# Tuning a nanobody against holo-[acyl-carrier-protein] synthase

The target was bacterial holo-[acyl-carrier-protein] synthase, the enzyme that activates acyl carrier protein by attaching its phosphopantetheine arm.

Target sequence: MITGIGVDIIQLRRIKNAIERWQERFISRVYTQGEINYCRRQKMEFIHFAARFAAKEATMKALGRRVGWENIEIINDERGKPSIKLSDGVRGVAMEQQAEKIFLSLSHDGAYAIAQVVTTK

Starting nanobody, 125 residues: QVQLVETGGGLVQTGGSLRLSCKASGRTISDLVMGWFRQAPGKERDFVAKISSSGSSTTYADSVKGRFTISRDNASNMVYLLMNNLKPEDTAVYYCAAAGLEEDPDGELVLYLYWGQGTQVTVSS

Predicted starting complex, target first:
């Protein structure tokens, strides 16, 4: 049973510009160390940062709650498939919203990245 | 890289008015969403108001609508909060904050990256 849906689209340049302008101040405010390590290994790192930002926004929309970007981590399995990991403090919010499972899909094209999140019991 | 300094706080009686100022230095804030927040003793920091980069769009917390007005002067790198009809529950440290992302015309979420050190407002009965 679907309990929430969130979608977010973001221009790559907004994330690129924020990273170039604010550097570690912005990066550490939004991303976990694991996410930073992953994104910086990629050829087009700004695409991956932007997709993760969109994923965090979409997750908050799906939950209907503001929980902070750093509390929503995108992790990749060995085949590169992304998924959502919530910090321990945020899991209580997810349970209140009946979001026992959280599904994520990411895409990008041209100047945009998009994330869709679906929550289920 | 951005420093925000709030001024204009103080002690005022119920029903009175104050105007807070926020001076940005280090970089211009003319392209950033700016906001005001407040924190009462023992409480979490609460949203008060935000203003778009051009000044054309403002949003207020329900508790201050009709009493507070946020404004900005981009030429002087300043943001203001005019507080009228002050009440004891408005007593708090008030913080100015600056967004870390370029404004999204359709977005409601603001990532505030920089914060001032705050100015105390005390409203006596």
């Amino acid at each position: 049973m679907i309990t929430g849906i969130g979608v977010d689209i973001i221009q790559l340049r907004r994330i690129k510009n924020a990273i170039e302008r604010w550097q570690e101040r912005f990066i550490s405010r939004v991303y976990t160390q694991g996410e930073i390590n992953y994104c910086r290994r990629q050829k087009m790192e700004f695409i991956h940062f932007a997709a993760r930002f969109a994923a965090k926004e979409a997750t908050m929309k799906a939950l209907g709650r503001r929980v902070g970007w750093e509390n929503i981590e995108i992790i990749n399995d060995e085949r590169g498939k992304p998924s959502i990991k919530l910090s321990d403090g945020v899991r209580g919010v997810a349970m209140e919203q009946q979001a026992e499972k959280i599904f994520l899909s990411l895409s990008h094209d041209g100047a945009y990245a998009i994330a869709q999140v679906v929550t289920t019991k | 890289q951005v420093q925000l300094v709030e001024t204009g706080g103080g002690l005022v009686q119920t029903g009175g008015s104050l105007r807070l100022s926020c001076k940005a230095s280090g970089r211009t804030i003319s392209d950033l969403v700016m906001g005001w927040f407040r924190q009462a003793p023992g409480k979490e920091r609460d949203f008060v108001a935000k203003i778009s980069s051009s000044g054309s769009s403002t949003t207020y917390a329900d508790s201050v609508k009709g009493r507070f007005t946020i404004s900005r002067d981009n030429a002087s790198n300043m943001v203001y909060l005019l507080m009228n009809n002050l009440k004891p529950e408005d007593t708090a440290v008030y913080y100015c904050a600056a967004a870390g992302l370029e404004e999204d015309p359709d977005g409601e979420l603001v990532l505030y990256l920089y914060w001032g050190q705050g100015t105390q407002v005390t409203v006596s009965s």

The site was mostly helical. It presented a basic stretch (Arg13, Arg14, Arg21, Arg25 and Arg29), aromatic side chains (Trp22, Phe26, Phe53 and Trp69), the acidic Glu57 and, in a loop, Arg66. The nanobody met it mainly with its CDR1 and CDR3 loops. Numbering runs sequentially along each chain and follows no antibody scheme.

Every structure and binding verdict here came from prediction, and none was measured. Each trial made one mutation in the best design so far and was compared with that design.

## Trial 1: D31F

Asp31, in the binder's CDR1, formed a salt bridge with the target's Arg21. With phenylalanine in its place, predicted affinity was far lower, and the mutation was dropped. The model could not place the nanobody reliably. A neutral ring cannot pair with arginine as a carboxylate does, which was the likely cost.

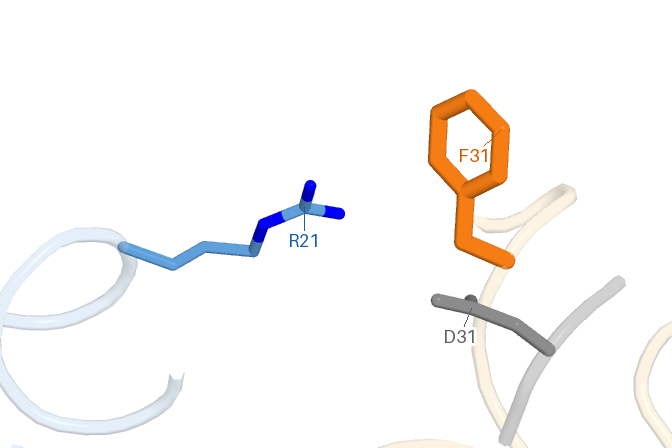
D31F beside Arg21, with the old side chain in gray, the new one in orange and the target's residues in blue. Each close-up shows one of several predicted models, with close polar atoms joined by dashes; some don't hold up in repeat predictions, and the text doesn't count them.

## Trial 2: D31T

The same Asp31, partner of the target's Arg21, became the small, polar threonine. The calculation strongly disfavored this, and aspartate stayed. Again no dependable complex emerged. Since a small polar residue failed just as a large nonpolar one had, the missing negative charge was the simplest explanation.

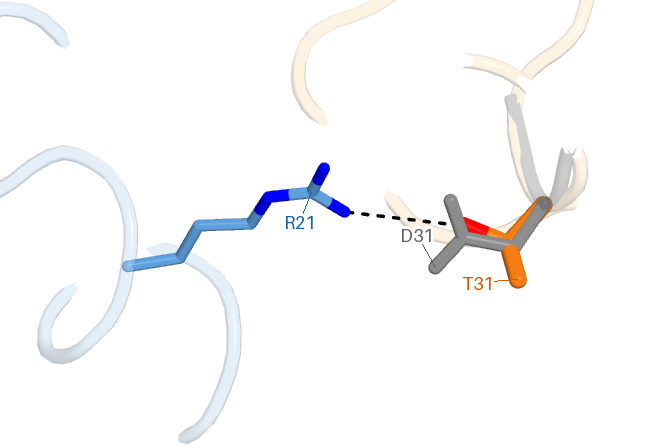
Close-up of D31T with the target's Arg21.

## Trial 3: Y112F

The binder's Tyr112, in CDR3, only grazed the target's Arg29, and phenylalanine removed just its hydroxyl. This variant was much less likely to bind, by the model, and was set aside. Its position on the target became uncertain. So faint a contact did not explain the loss, although the hydroxyl may have supported the loop's own shape.

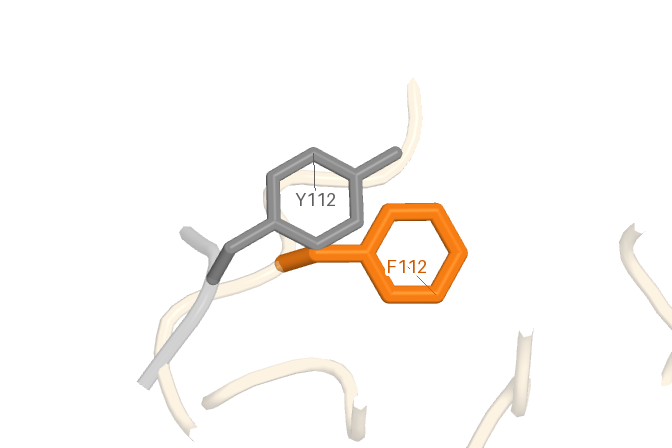
Close-up of Y112F, with no target residue near enough to be drawn.

## Trial 4: D104F

Asp104 in CDR3 lay against the target's Arg14 and formed a salt bridge with it. Substituting phenylalanine was expected to hurt badly, so aspartate was retained. No trustworthy binding arrangement was found. A ring can stack on arginine, but that apparently could not replace a complementary charge.

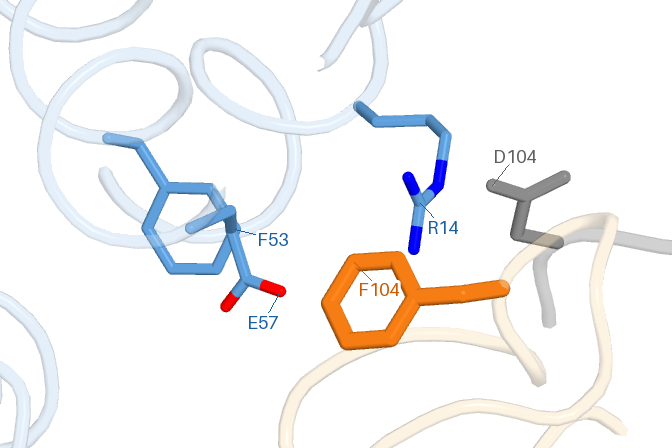
D104F overlaid on the earlier design's pose, with the target's Arg14, Phe53 and Glu57.

## Trial 5: Y114Q

The ring of the binder's Tyr114 rested against the target's Trp22 and Arg25. Glutamine here was far inferior by the score and was not kept. The prediction did not settle on a complex. A flexible amide probably offered these flat side chains a poorer packing surface than an aromatic ring.

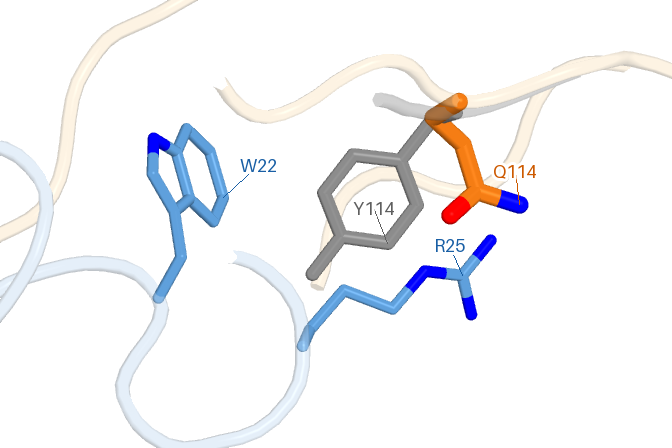
Y114Q superimposed on the earlier design's pose, beside the target's Trp22 and Arg25.

## Trial 6: L109P

Leu109 in CDR3, which touched the target's Glu57 and Arg66, was changed to proline. Predicted affinity fell sharply, and leucine remained. The nanobody no longer had a well-defined placement. Proline restricts the backbone and lacks an amide hydrogen, so it may have distorted the loop.

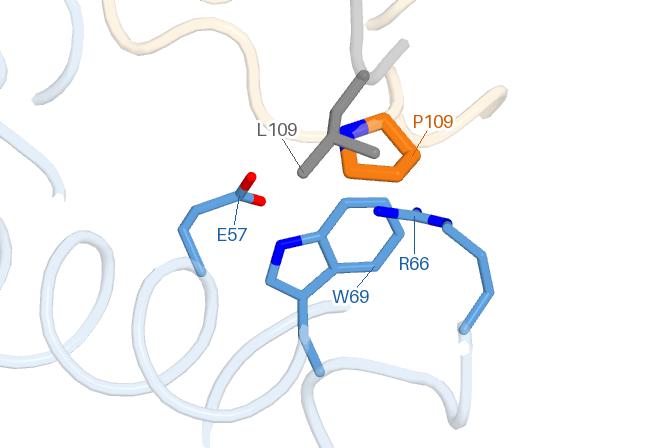
L109P laid onto the earlier design's pose, with the target's Glu57, Arg66 and Trp69.

## Trial 7: L111V

The binder's Leu111, nestled against the target's Phe53 and Trp69, was shortened to valine. The calculation rated the two about equally, so the starting design stayed in place.

Val111 kept both partners and also met Phe26. Elsewhere, the binder's Leu32 reached Trp22, its Leu109 reached Phe53, and its Tyr114 hydrogen-bonded to Arg25. The interface seemed to adjust around the smaller side chain, but the added contacts brought no net gain.

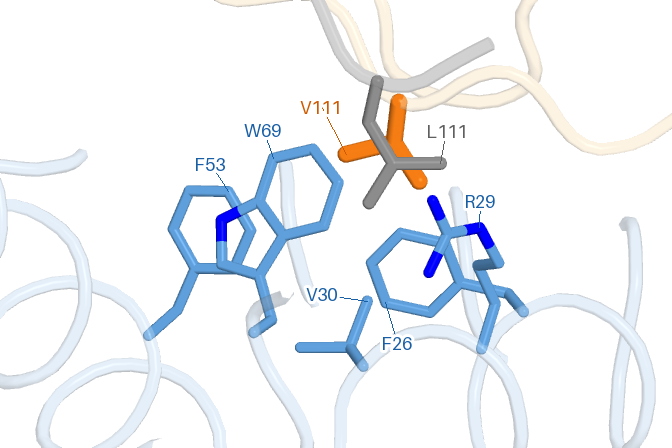
L111V among the target's Phe26, Arg29, Val30, Phe53 and Trp69.

## Trial 8: R27N

Arg27 in CDR1 leaned on the target's Trp22, with its positive charge close to that of the target's Arg21. Replacing it with asparagine raised predicted affinity, and this became the best design so far.

Asn27 still touched Trp22 and now hydrogen-bonded to Arg21, while the binder's Leu32 also came against Trp22. The gain probably came from exchanging charge repulsion for a neutral group that could accept a hydrogen bond.

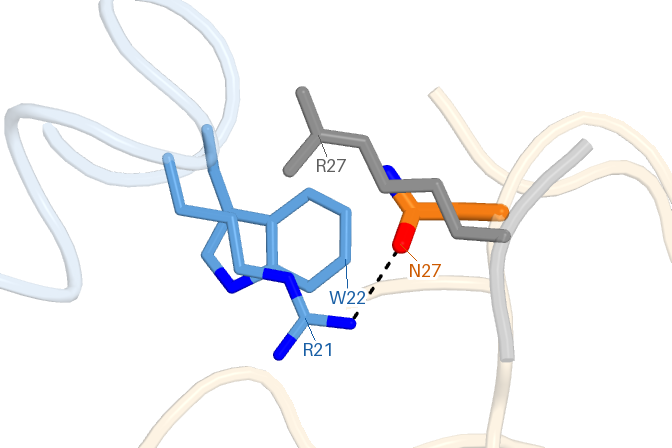
Close-up of R27N with the target's Arg21 and Trp22.

## Trial 9: E102Q

Glu102 in CDR3 made a salt bridge with the target's Arg13, a backbone hydrogen bond with Arg14 and a hydrogen bond with Asn17. Glutamine preserved its shape but removed its charge. By the model, the variant was far less likely to bind, and it was discarded. No convincing complex was predicted, which suggested that hydrogen bonding without the charge was not enough here.

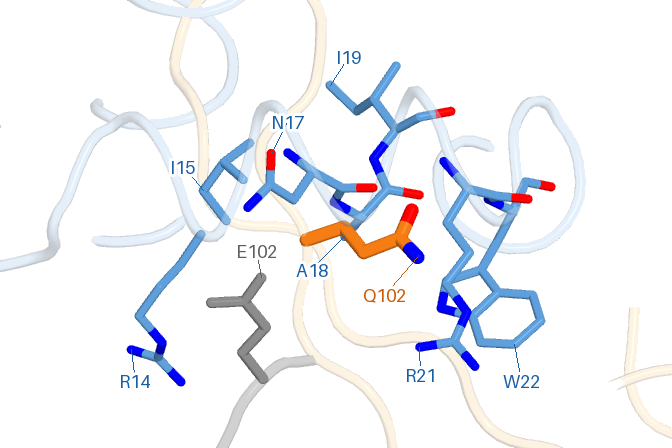
E102Q overlaid on the earlier design's pose, near target residues including Arg14, Asn17 and Arg21.

## Trial 10: L101F

The binder's Leu101 sat among the target's Arg14, Phe26 and Phe53. The calculation heavily disfavored enlarging it to phenylalanine, so leucine stayed. The variant could not be positioned with confidence. Both residues are hydrophobic, so the likely problem was fit, with the rigid ring too large for the space.

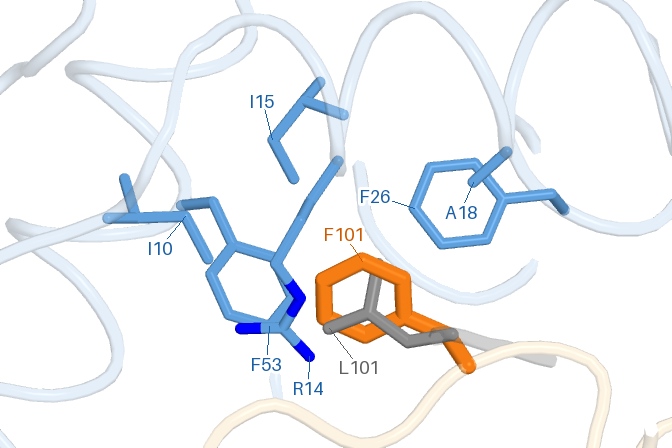
L101F among the target's Ile10, Arg14, Ile15, Ala18, Phe26 and Phe53.

## Trial 11: Y114F

The binder's Tyr114, still lying against the target's Trp22 and Arg25, lost its hydroxyl to become phenylalanine. The variant was superior by the score, and Y114F joined R27N in the best design so far.

Phe114 kept the same partners, so the contacts alone did not explain the gain. The ring seemed to be the useful part, and removing the hydroxyl may have made it easier to bury.

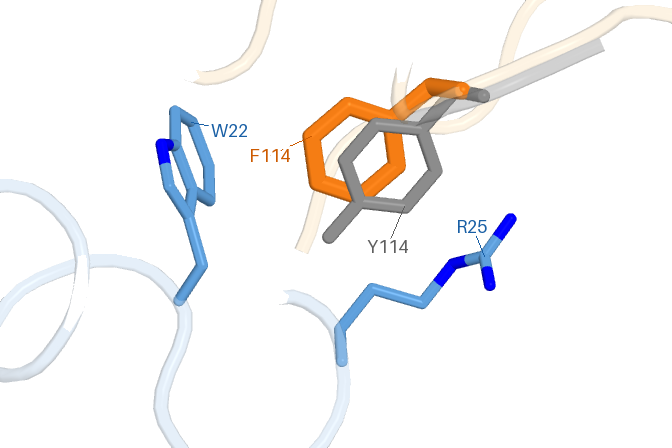
Close-up of Y114F with the target's Trp22 and Arg25.

## Trial 12: L111I

Leu111 of the binder, in contact with the target's Phe53 and Trp69, was exchanged for its isomer isoleucine. This was expected to hurt, and leucine was kept.

Ile111 touched Phe26, Phe53 and Trp69, just as valine had without penalty, so the contacts did not account for the decline. Branching next to the backbone could not be the whole reason, because valine shares it. Isoleucine's extra carbon may have sat awkwardly.

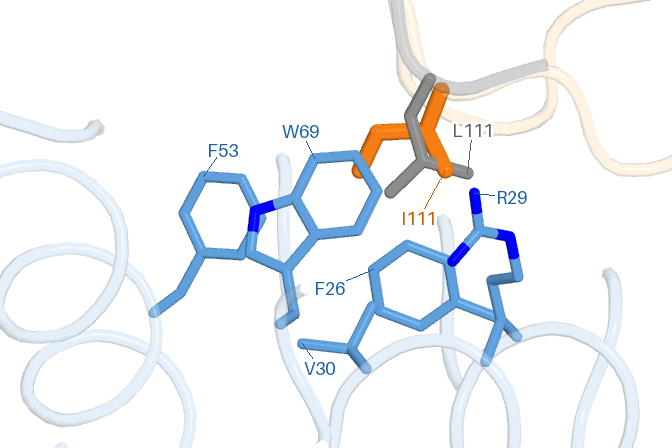
L111I among the target's Phe26, Arg29, Val30, Phe53 and Trp69.

## Trial 13: G100T

Gly100 in CDR3 hydrogen-bonded through its backbone to the target's Trp22. With threonine there, predicted affinity was much lower, and the mutation was not carried forward.

Thr100 pressed against Trp22, but the backbone bond was gone. The binder's Leu111 gained contact with Phe26, while its Glu102 lost the hydrogen bond to Asn17. The added side chain probably displaced this stretch of the loop.

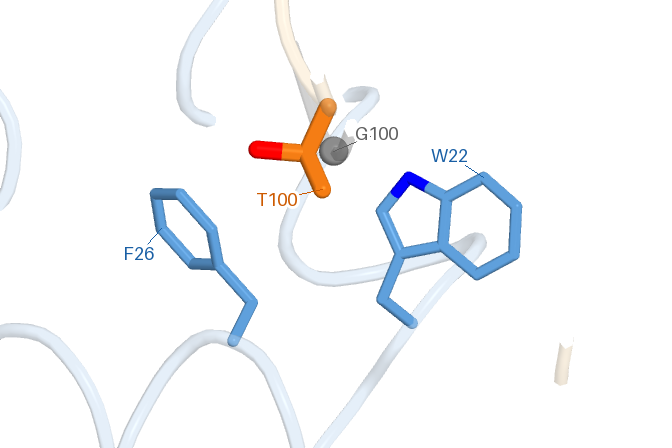
Close-up of G100T with the target's Trp22 and Phe26.

## Trial 14: L109V

By this stage the binder's Leu109 only brushed the target's Glu57 and Arg66. Trimming it to valine was favored by the calculation, making this the best design so far.

Val109 had no persistent contact with the target. However, the binder's neighboring Val110 now lay against Phe53 and Glu57, and its Leu101 reached Ile15. The benefit thus appeared indirect: valine may have let the loop settle more closely, without the backbone constraint that proline had imposed.

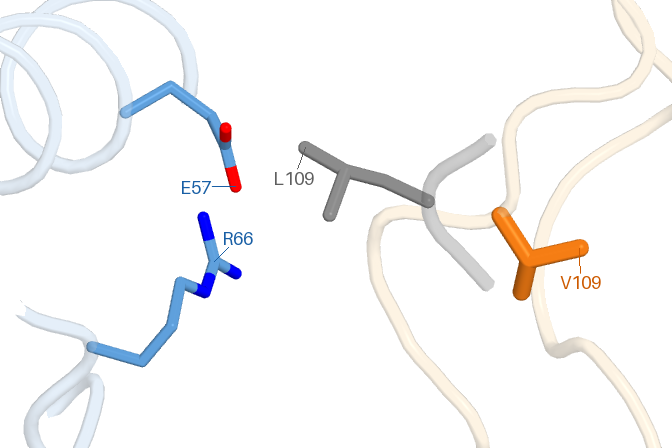
Close-up of L109V with the target's Glu57 and Arg66.

## Trial 15: F114Q

The binder's Phe114, packed against the target's Trp22 and Arg25, was replaced by glutamine. The variant was less likely to bind, by the model, and phenylalanine stayed.

Gln114 touched Trp22 and hydrogen-bonded to Arg25, and the binder's Leu32 met Arg21. Meanwhile, its Asn27 lost both Arg21 and Trp22, and its Gln1 left Arg25. The penalty was milder than in trial 5, which began from a different design, but both results suggested that a ring served this corner better.

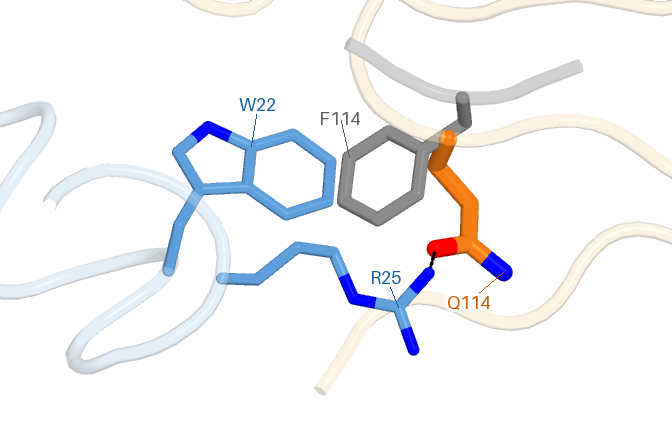
Close-up of F114Q with the target's Trp22 and Arg25.

## Trial 16: G100I

The binder's Gly100, with its backbone hydrogen bond to the target's Trp22, became isoleucine. This was far inferior by the score, and glycine was retained.

Ile100 packed against Trp22 and Phe26 but gave up the backbone bond. The binder's Glu102 lost Asn17, and its Leu101 lost Ile15. Its Glu103 gained a salt bridge with the target's Lys61 but also approached the like-charged Asp8. As with threonine, the added bulk seemed to shift the loop.

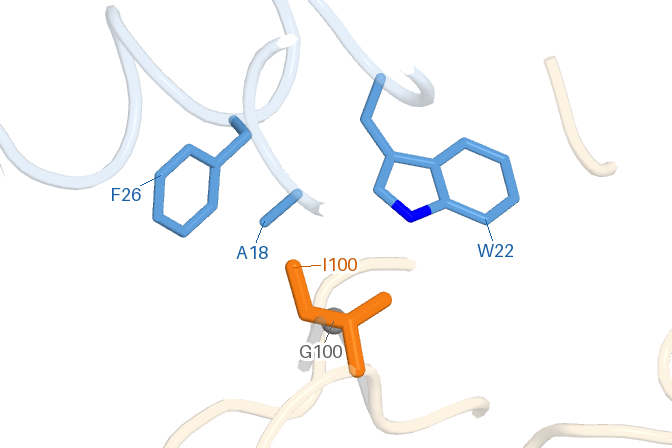
Close-up of G100I with the target's Ala18, Trp22 and Phe26.

## The final design and what the target wants

The best design overall was R27N+L109V+Y114F, from trial 14. Its predicted affinity was far higher than that of the starting nanobody, and its interface was modelled with confidence.

Final sequence: QVQLVETGGGLVQTGGSLRLSCKASGNTISDLVMGWFRQAPGKERDFVAKISSSGSSTTYADSVKGRFTISRDNASNMVYLLMNNLKPEDTAVYYCAAAGLEEDPDGEVVLYLFWGQGTQVTVSS

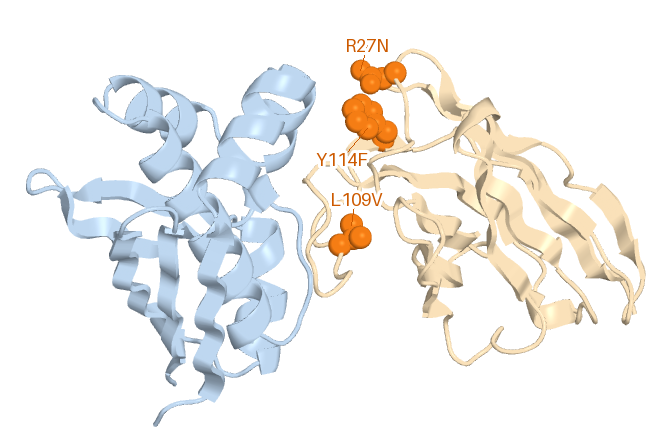
The whole final complex, with the target in pale blue, the binder in pale orange and the side chains that differ from the start as orange spheres.

The predictions favored acidic residues at binder positions 31, 102 and 104, facing the target's Arg21, Arg13 and Arg14 respectively. At position 27, also beside Arg21, they preferred neutral, polar asparagine to another positive charge.

On the target's aromatic surface, they favored a close fit. Leucine suited binder position 101, against Ile15, Phe26 and Phe53, and leucine or valine suited position 111, near Trp69. Position 114 did best with phenylalanine against Trp22 and Arg25. The binder's Leu113 also lay against Trp22, Arg25, Phe26 and Arg29, but was never varied.

Other preferences probably reflected the shape of CDR3: glycine at 100 for the backbone bond to Trp22, valine at 109, and tyrosine at 112, whose backbone bonded to the target's Arg29 in the final model.

The calculations argued against neutralizing any of the three acidic residues or adding bulk at 100 or 101. They also disfavored proline at 109, isoleucine at 111, phenylalanine at 112 and glutamine at 114.